# Redesigning a nanobody against a helix-turn-helix regulator

The surface this nanobody covers is a patchwork of helices and loops, with hydrophobic side chains lying among charged ones. It belongs to the target, a helix-turn-helix transcriptional regulator from Micrococcaceae.

Target sequence: MRLKNRDLLRAMVIVQEDVDTARKTGRPIPASKTPQRALADRAGVTGGFINHLTSGRRKSCEPRTAERISEALQIPLDVLFDSDETHGRSKKVSPKK

Starting nanobody: QVQLQESGGGLVQAGGSLRLSCAASGGISDDTDFGWFRQAPGKEREFVAASESFGGRTYYADSVRGRFTISRDNAKNTVYLEMNSLKPEDTAVYYCAAFVQVVDSSGRPQRKTFWGQGTQVTVSS

The predicted pose of the binder on its target:
């Protein structure tokens, strides 16, 4: 499945700009942003894999990985990922198995 | 519980402008992030814009960048979407979303997205 909205993904996970802002202001990063390592664990991938998606270095992932990311972020699958590869049977937050 | 109410939709001619509002209540803080999404008939829901409270960053889908502006008024717990240079392709139901942390029944923090009911925007050519 292809990532449709890299900027939306970056808004949902902790990125370097958040770390820099926290250091500069002394304010903690909001708990509503997901650490990349935590997302990686839930998606069954490496932290580097999530970093590649947020940076634009990787543009796609397997359907199950996409489902797990979407569930973890509480964003409908077809908002974050192009579901035309799967013929529209996907549910927004449905675990497949 | 978080509630979101969109308003400001309607019918407008191509090249026109509209301003959408989203009034948020219940469990909203200054740390809450907001977004606008849309869904056209027969299409998937798509991202339009997001406003982060932390760092003040805003994000836009490529299809609306330069034409749409997201803004927020924390005193009123209200998020706006200023839509300019509207095109027939912008016709959709527009949804507001709030991205919050909630605590589940076992006391653990969880990420939760709350959705408004949507407001129709129709752009005639």

All structures and binding effects here are computed, and however believable, none has been measured. Residues are numbered sequentially along each chain, without an antibody numbering scheme.

At the start, the binder's CDR2 loop lays Phe54 against the target from Asp18 to Pro30. CDR3 reaches target Met12, Ala31, Ser32 and Leu73 to Ile75, while the framework covers target Leu8, Pro76 and Val79. Each variant carries replacements in the binder and is compared with the working design, the best so far, which changes only when a variant beats it.

## V100Q+T113V

Is V100Q+T113V predicted to impair binding? Yes, binding is impaired in the prediction. In CDR3, Val100 only grazes target Ser32, while Thr113 hydrogen-bonds to the backbone of target Gln74. Valine resembles threonine but lacks its hydroxyl, which may matter here. The variant cannot be placed reliably on the target, so the cause stays uncertain.

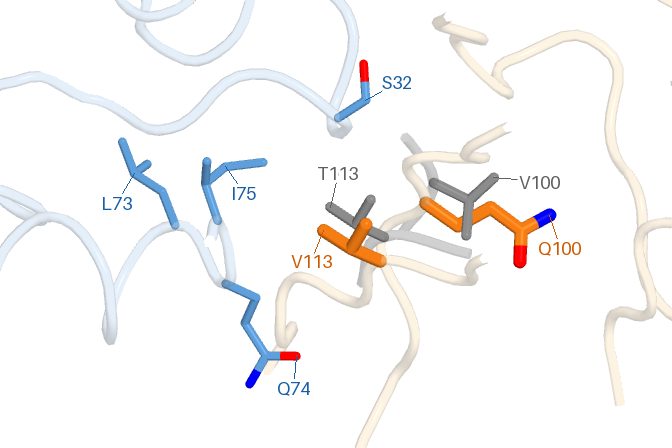
T113V and V100Q near target Ser32 and Gln74, with old side chains gray, new ones orange and target residues blue. These views use one predicted model apiece and draw its polar contacts as dashes; the text follows the consensus of the predictions, so the two can differ.

## R57L+Y59F

Does the modelled R57L+Y59F variant hold the target more tightly? Seemingly not; its predicted grip loosens. In CDR2, Arg57 forms a salt bridge with target Asp18, and Tyr59 rests against target Asp7 and Ala11. The replacements remove a charge and a hydroxyl beside acidic residues, a plausible cost, though no trustworthy complex emerges to confirm it.

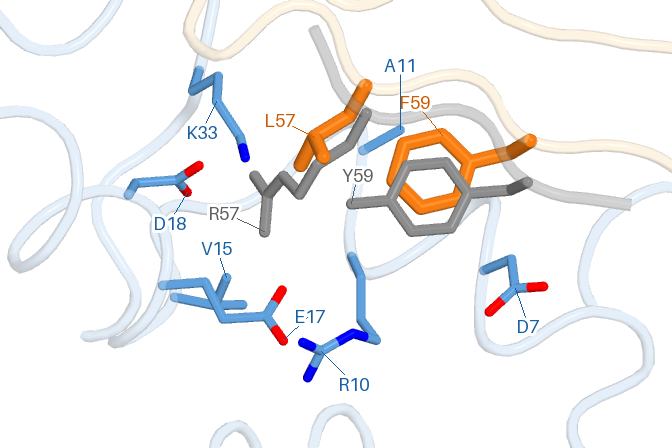
Y59F and R57L near target Asp7, Ala11 and Asp18.

## Q101D+K112N

What is Q101D+K112N expected to do to the interaction? It loosens the computed interaction. In CDR3, Gln101 touches target Ala31, and Lys112 brushes target Gln74. Both replacements shorten the side chain and make the loop more negative. With the variant's position unresolved, contacts cannot explain the loss.

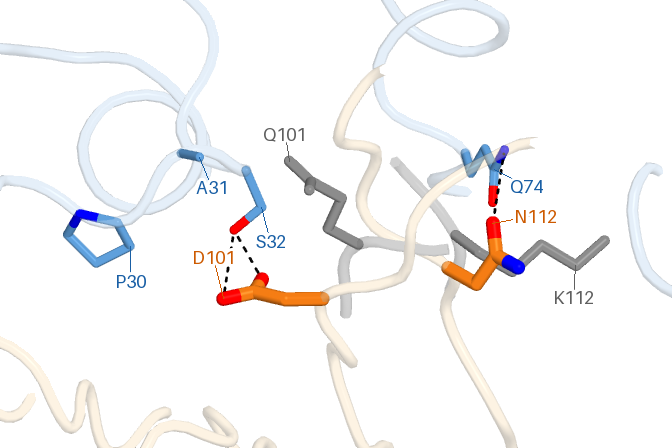
Q101D and K112N near target Ala31 and Gln74.

## G55L+Q110R

Is predicted binding preserved, improved or reduced following G55L+Q110R? Greatly improved. Gly55 in CDR2 hardly reaches target Thr21, whereas leucine lies against target Glu17, Asp18 and Thr21, apparently covering helix surface that glycine left open. Nearby, binder Phe54 gains a backbone hydrogen bond with target Arg27, and binder Arg57 a salt bridge with target Glu17.

In CDR3, Gln110 has no lasting contact, but arginine meets target Arg42 despite their like charges. Binder Phe99 loses touch with target Met12. The two replacements cannot be credited separately, and both enter the working design.

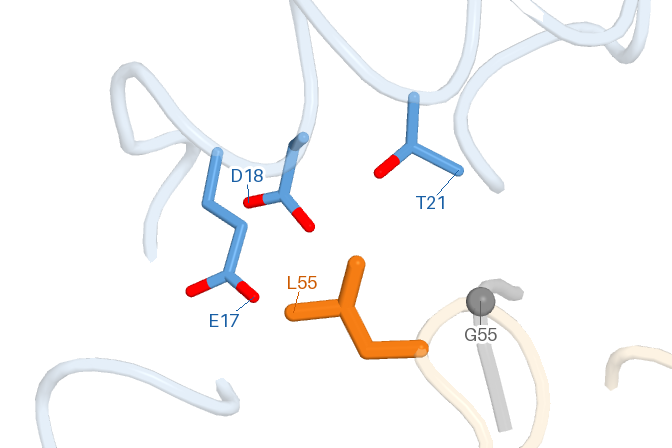
G55L beside target Glu17, Asp18 and Thr21.

## Y59K+Q101M

Would one expect the Y59K+Q101M variant to bind less well than the working design? Yes, much weaker binding is predicted. Lysine might seem a good partner for target Asp7, but it gives up the Tyr59 ring that also covers target Ala11. Methionine removes the Gln101 amide beside target Ala31. No dependable arrangement is found, so either could be responsible.

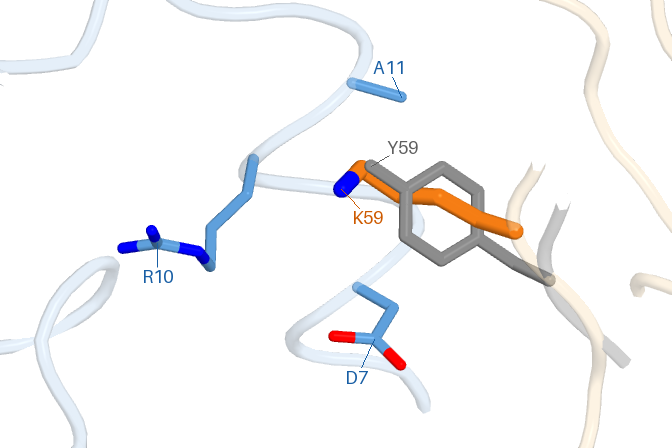
Y59K near target Asp7, Arg10 and Ala11.

## S53D+Q101Y

Does S53D+Q101Y raise predicted binding? It doesn't; it lowers it sharply. Ser53 in CDR2 just skims target Arg27, so an aspartate could in principle pair with that charge. Tyrosine at 101 brings a bulky ring toward the target's Ala31 loop. The model settles on no convincing complex, leaving both possible effects unresolved.

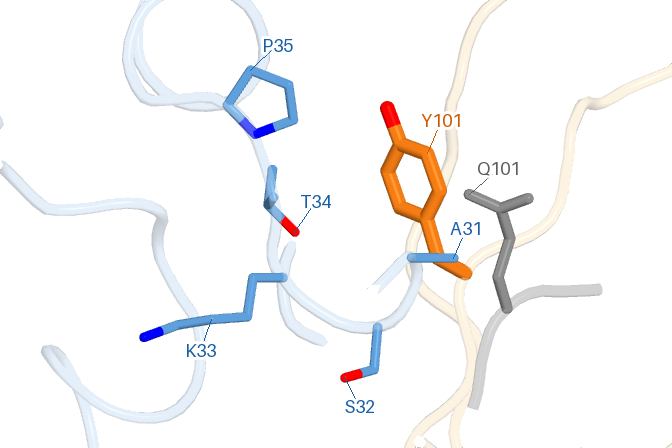
Q101Y beside the target loop from Ala31 to Pro35.

## L55R+T113V

Does L55R+T113V impair binding in the model? Yes, modelled binding is impaired. Arg55 trades leucine's nonpolar contact for salt bridges with target Glu17 and Asp18 and a hydrogen bond to the backbone of target Arg10. However, it leaves target Thr21 and approaches the like charges of target Arg10 and Lys33, which may offset the gains.

Val113 loses the bond to target Gln74 and leans on target Ile75 and Pro76 instead, while binder Arg111 lets go of target Leu73.

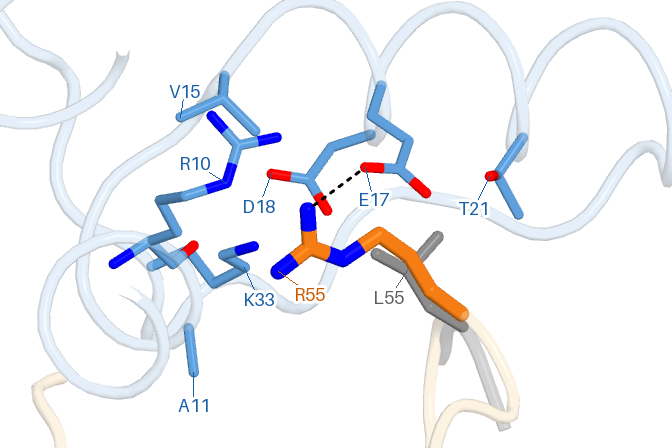
L55R among target Arg10, Glu17, Asp18, Thr21 and Lys33.

## D31R+F99Q

Is the D31R+F99Q variant predicted to hold on more tightly? Seemingly not; its computed grip loosens greatly. Asp31 in CDR1 pairs with target Arg27 and touches target Pro30, but arginine keeps neither contact, consistent with charge repulsion. In CDR3, Gln99 exchanges phenylalanine's hydrophobic contact with target Ile75 for a hydrogen bond to the backbone of target Leu73, perhaps a poor trade. Binder Glu52 also loses its salt bridge with target Lys33.

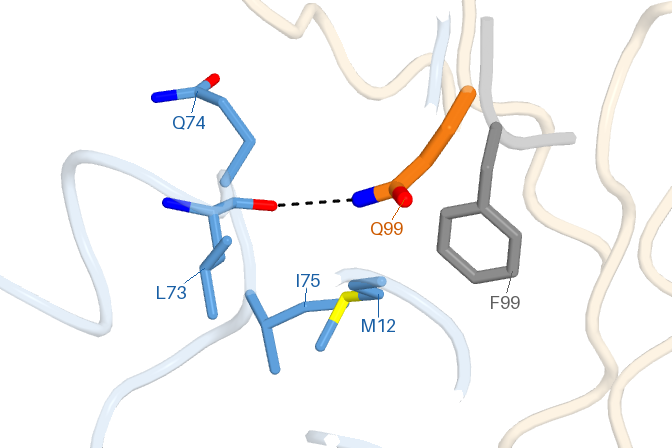
F99Q near target Met12, Leu73 and Ile75.

## Q101R+R111N

What does Q101R+R111N do to the predicted interaction? It tightens it. Where Gln101 simply touches target Ala31, arginine hydrogen-bonds to that residue's backbone and to target Thr34, and lies along target Ser32.

Also in CDR3, Arg111 gives up its contact with target Met12 and its bonds to the backbone of target Ser32 and Leu73. The smaller asparagine bonds to target Thr34 and nestles against target Ala72, Leu73 and Gln74, while binder Phe99 regains target Met12. The two new side chains may work together by gripping the same threonine. Both join the working design.

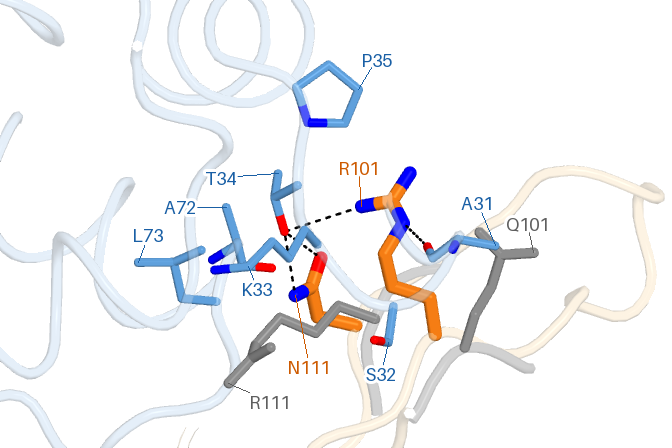
R111N and Q101R near target Ala31, Ser32, Thr34, Ala72 and Leu73.

## R108E+T113V

Following R108E+T113V, is computed binding preserved, improved or reduced? Reduced, by a wide margin. Position 108 in CDR3 has no persistent target contact with either charge. Val113 still touches target Gln74 but makes no hydrogen bond, and binder Asn111 slips away from that glutamine. This again suggests a role for the threonine hydroxyl, although the charge reversal could act indirectly.

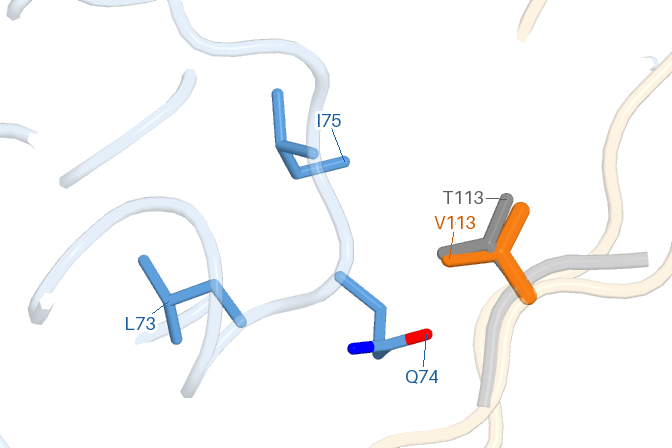
T113V beside target Leu73, Gln74 and Ile75.

## P109L+N111P

Is the P109L+N111P variant expected to bind less well than the working design? Yes, far weaker binding is predicted. Pro109 does not steadily touch the target but may shape CDR3. Proline at 111 restricts the backbone and lacks the amide that bonds to target Thr34. These explanations are tentative, since the variant has no reliable placement.

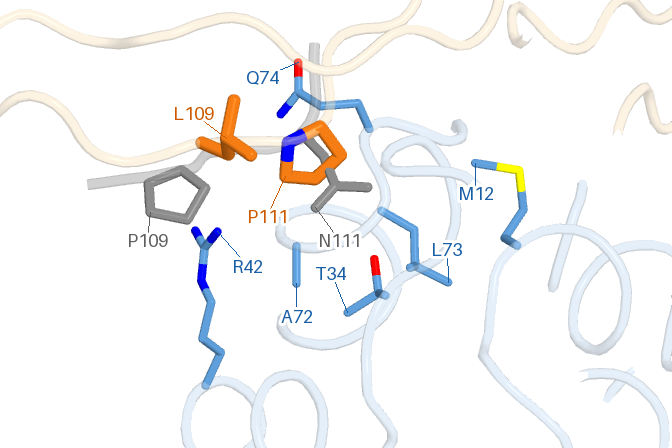
N111P and P109L near target Thr34, Arg42 and Leu73.

## R108E+N111P

Is R108E+N111P predicted to raise binding? It isn't; predicted binding falls steeply. Binder Pro109 stays this time, yet the complex is again unresolved. The shared loss of Asn111, with its bond to target Thr34, is a reasonable suspect, but R108E has also appeared in another poor variant.

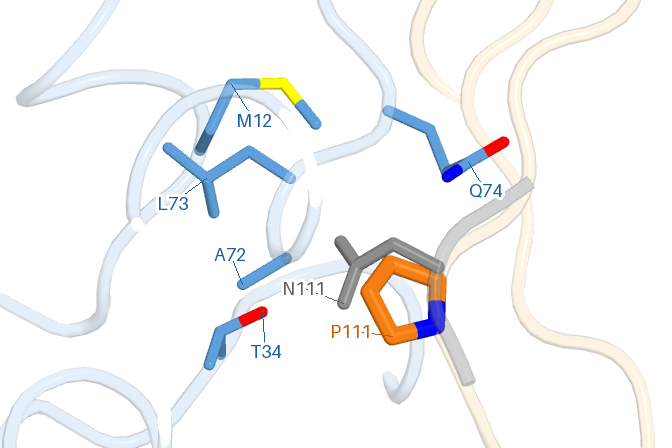
N111P near target Thr34, Ala72, Leu73 and Gln74.

## E52W+R57N

Is modelled binding impaired by E52W+R57N? Yes, severely. In the working design, CDR2 residues Glu52 and Arg57 form salt bridges with target Lys33 and Glu17, respectively. With both gone, the nanobody sits differently: Trp52 meets target Met12 and Ile75, and Asn57 meets target Ser32. The charged pair may help set its orientation, or tryptophan may be too large for the original site.

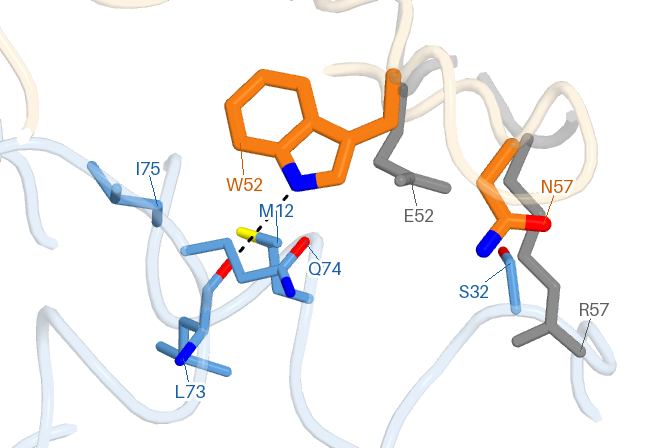
E52W and R57N near target Met12, Ser32 and Ile75, with the old binder laid onto the new pose.

## L55N+R101Y

Does the L55N+R101Y variant grip more tightly in the prediction? Seemingly not; its predicted hold is much looser. Asparagine puts a polar group where Leu55 covers the target helix around Thr21. Tyrosine is unlikely to reproduce the bonds from Arg101 to target Ala31 and Thr34. No credible complex is available to separate these effects.

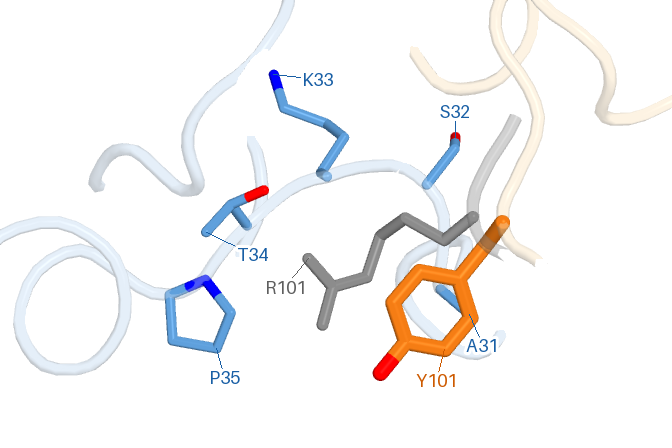
R101Y beside target Ala31, Ser32 and Thr34.

## L55Y+R101D

What does L55Y+R101D do to the computed interaction? It loosens it considerably. Tyrosine adds bulk at 55, beside target Asp18 and Thr21. Aspartate at 101 is short and cannot donate hydrogen bonds to the target loop as arginine does. Crowding and lost bonds are only possibilities, because the binding geometry remains uncertain.

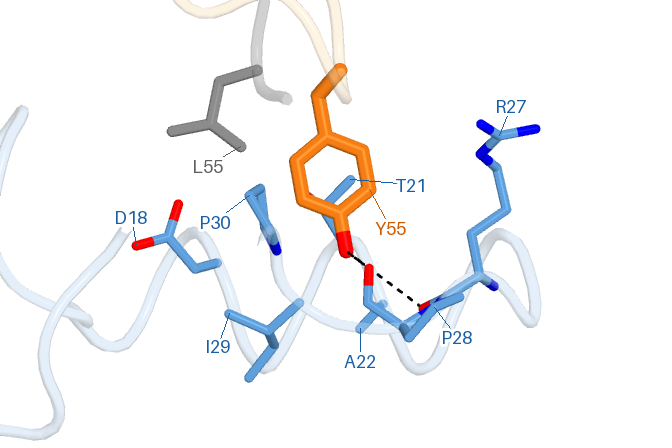
L55Y near target Asp18, Thr21 and the loop from Arg27 to Pro30.

## D31F+N111L

Is expected binding preserved, improved or reduced with D31F+N111L? Heavily reduced. Phenylalanine replaces the small, charged Asp31 beside target Pro30. Leucine is close to Asn111 in size, but its side chain cannot hydrogen-bond to target Thr34. Both sites may prefer polar groups, though the model offers no firm arrangement to check.

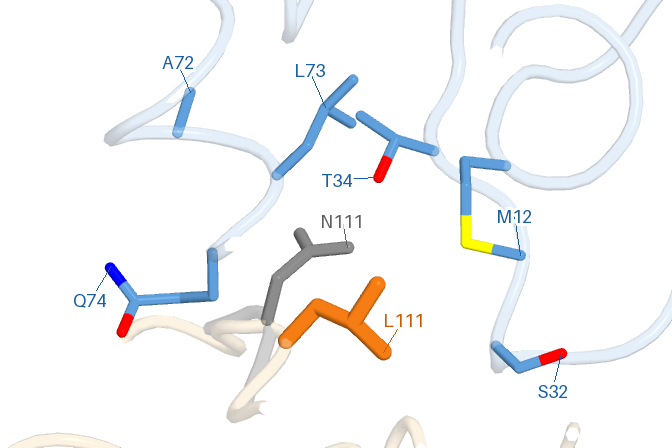
N111L near target Met12, Thr34 and Leu73.

## V100E+T113I

Should one expect V100E+T113I to bind less well than the working design? Yes, considerably weaker binding is predicted. Glu100 finds no stable partner, losing valine's faint contact with target Ser32. Ile113 abandons the bond to target Gln74 and touches target Ile75. Salt bridges appear elsewhere, including binder Arg57 with target Asp18, but apparently do not compensate. Binder Phe54 also leaves target Thr21.

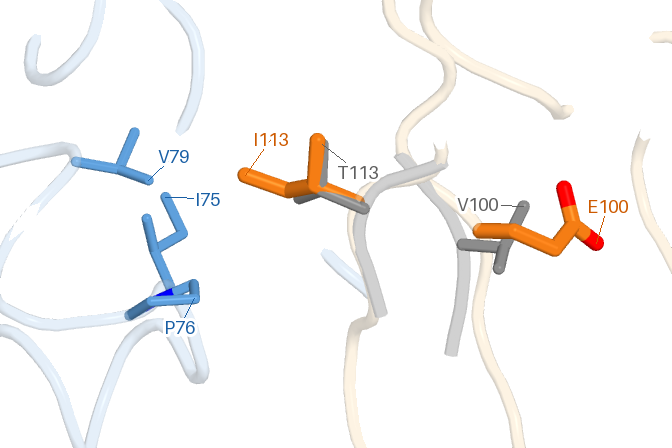
T113I and V100E with target Ile75, Pro76 and Val79, the old binder laid onto the new pose.

## L55R+Y59D

Does L55R+Y59D raise modelled binding? It doesn't; it lowers it substantially. Arg55 pairs with target Asp18 but again leaves target Thr21 and sits near target Arg10 and Lys33. Asp59 loses tyrosine's contact with target Ala11 and faces the like charge of target Asp7. Binder Arg57 also loses its bridge to target Glu17. Repulsion at both replaced positions could contribute.

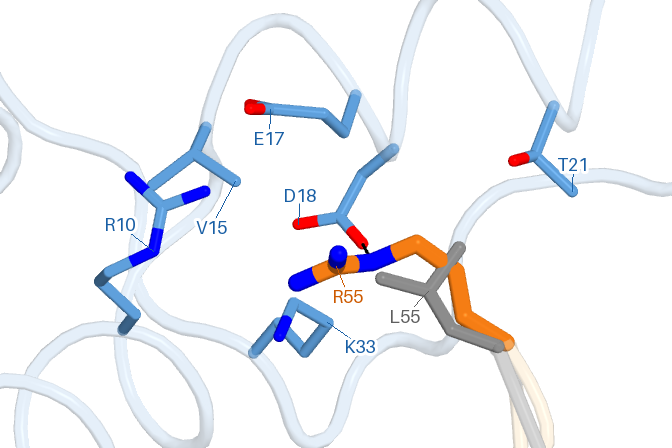
L55R near target Arg10, Glu17, Asp18 and Lys33.

## What the target wants from a binder

The best design overall carries G55L+Q101R+Q110R+R111N. It is predicted to bind far better than the starting nanobody, and its interface is modelled with confidence.

Final sequence: QVQLQESGGGLVQAGGSLRLSCAASGGISDDTDFGWFRQAPGKEREFVAASESFLGRTYYADSVRGRFTISRDNAKNTVYLEMNSLKPEDTAVYYCAAFVRVVDSSGRPRNKTFWGQGTQVTVSS

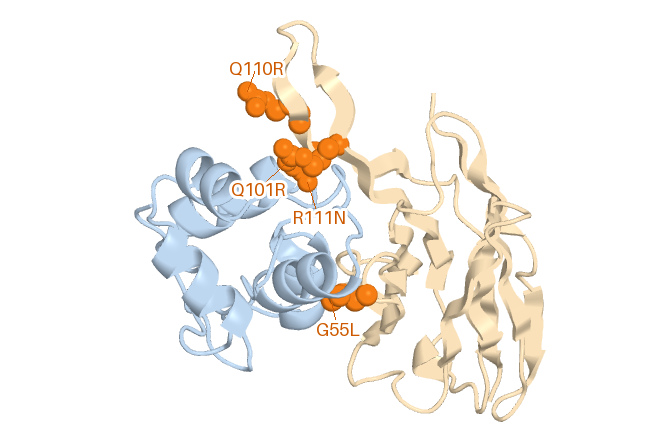
The final complex, with the target pale blue, the binder pale orange and side chains that differ from the start as orange spheres.

Because replacements come in pairs, preferences at single positions are inferences. In CDR2, the predictions favor Phe54 spread between the target's helix and loop, a medium-sized hydrophobic residue at 55 against target Thr21, and Tyr59 over target Ala11. Binder Glu52 and Arg57 supply opposite charges for target Lys33 and Glu17.

In CDR3, they favor an aromatic residue at 99 against target Met12 and Ile75. Polar side chains of suitable reach surround it: Arg101 and Asn111 for target Thr34, and Thr113 for the backbone of target Gln74. Arg110 is retained, though its own value is unclear. Binder Asp31 stays beside target Pro30, and framework residues Phe37, Phe47 and Trp115 cover target Val79, Leu8 and Pro76, respectively.

The predictions argue against proline or leucine at 111, losing the hydroxyl at 113, tyrosine or aspartate at 101, and charged residues at 55 or 59. On this surface, where opposite charges lie close together, an extra salt bridge is not enough to improve predicted binding.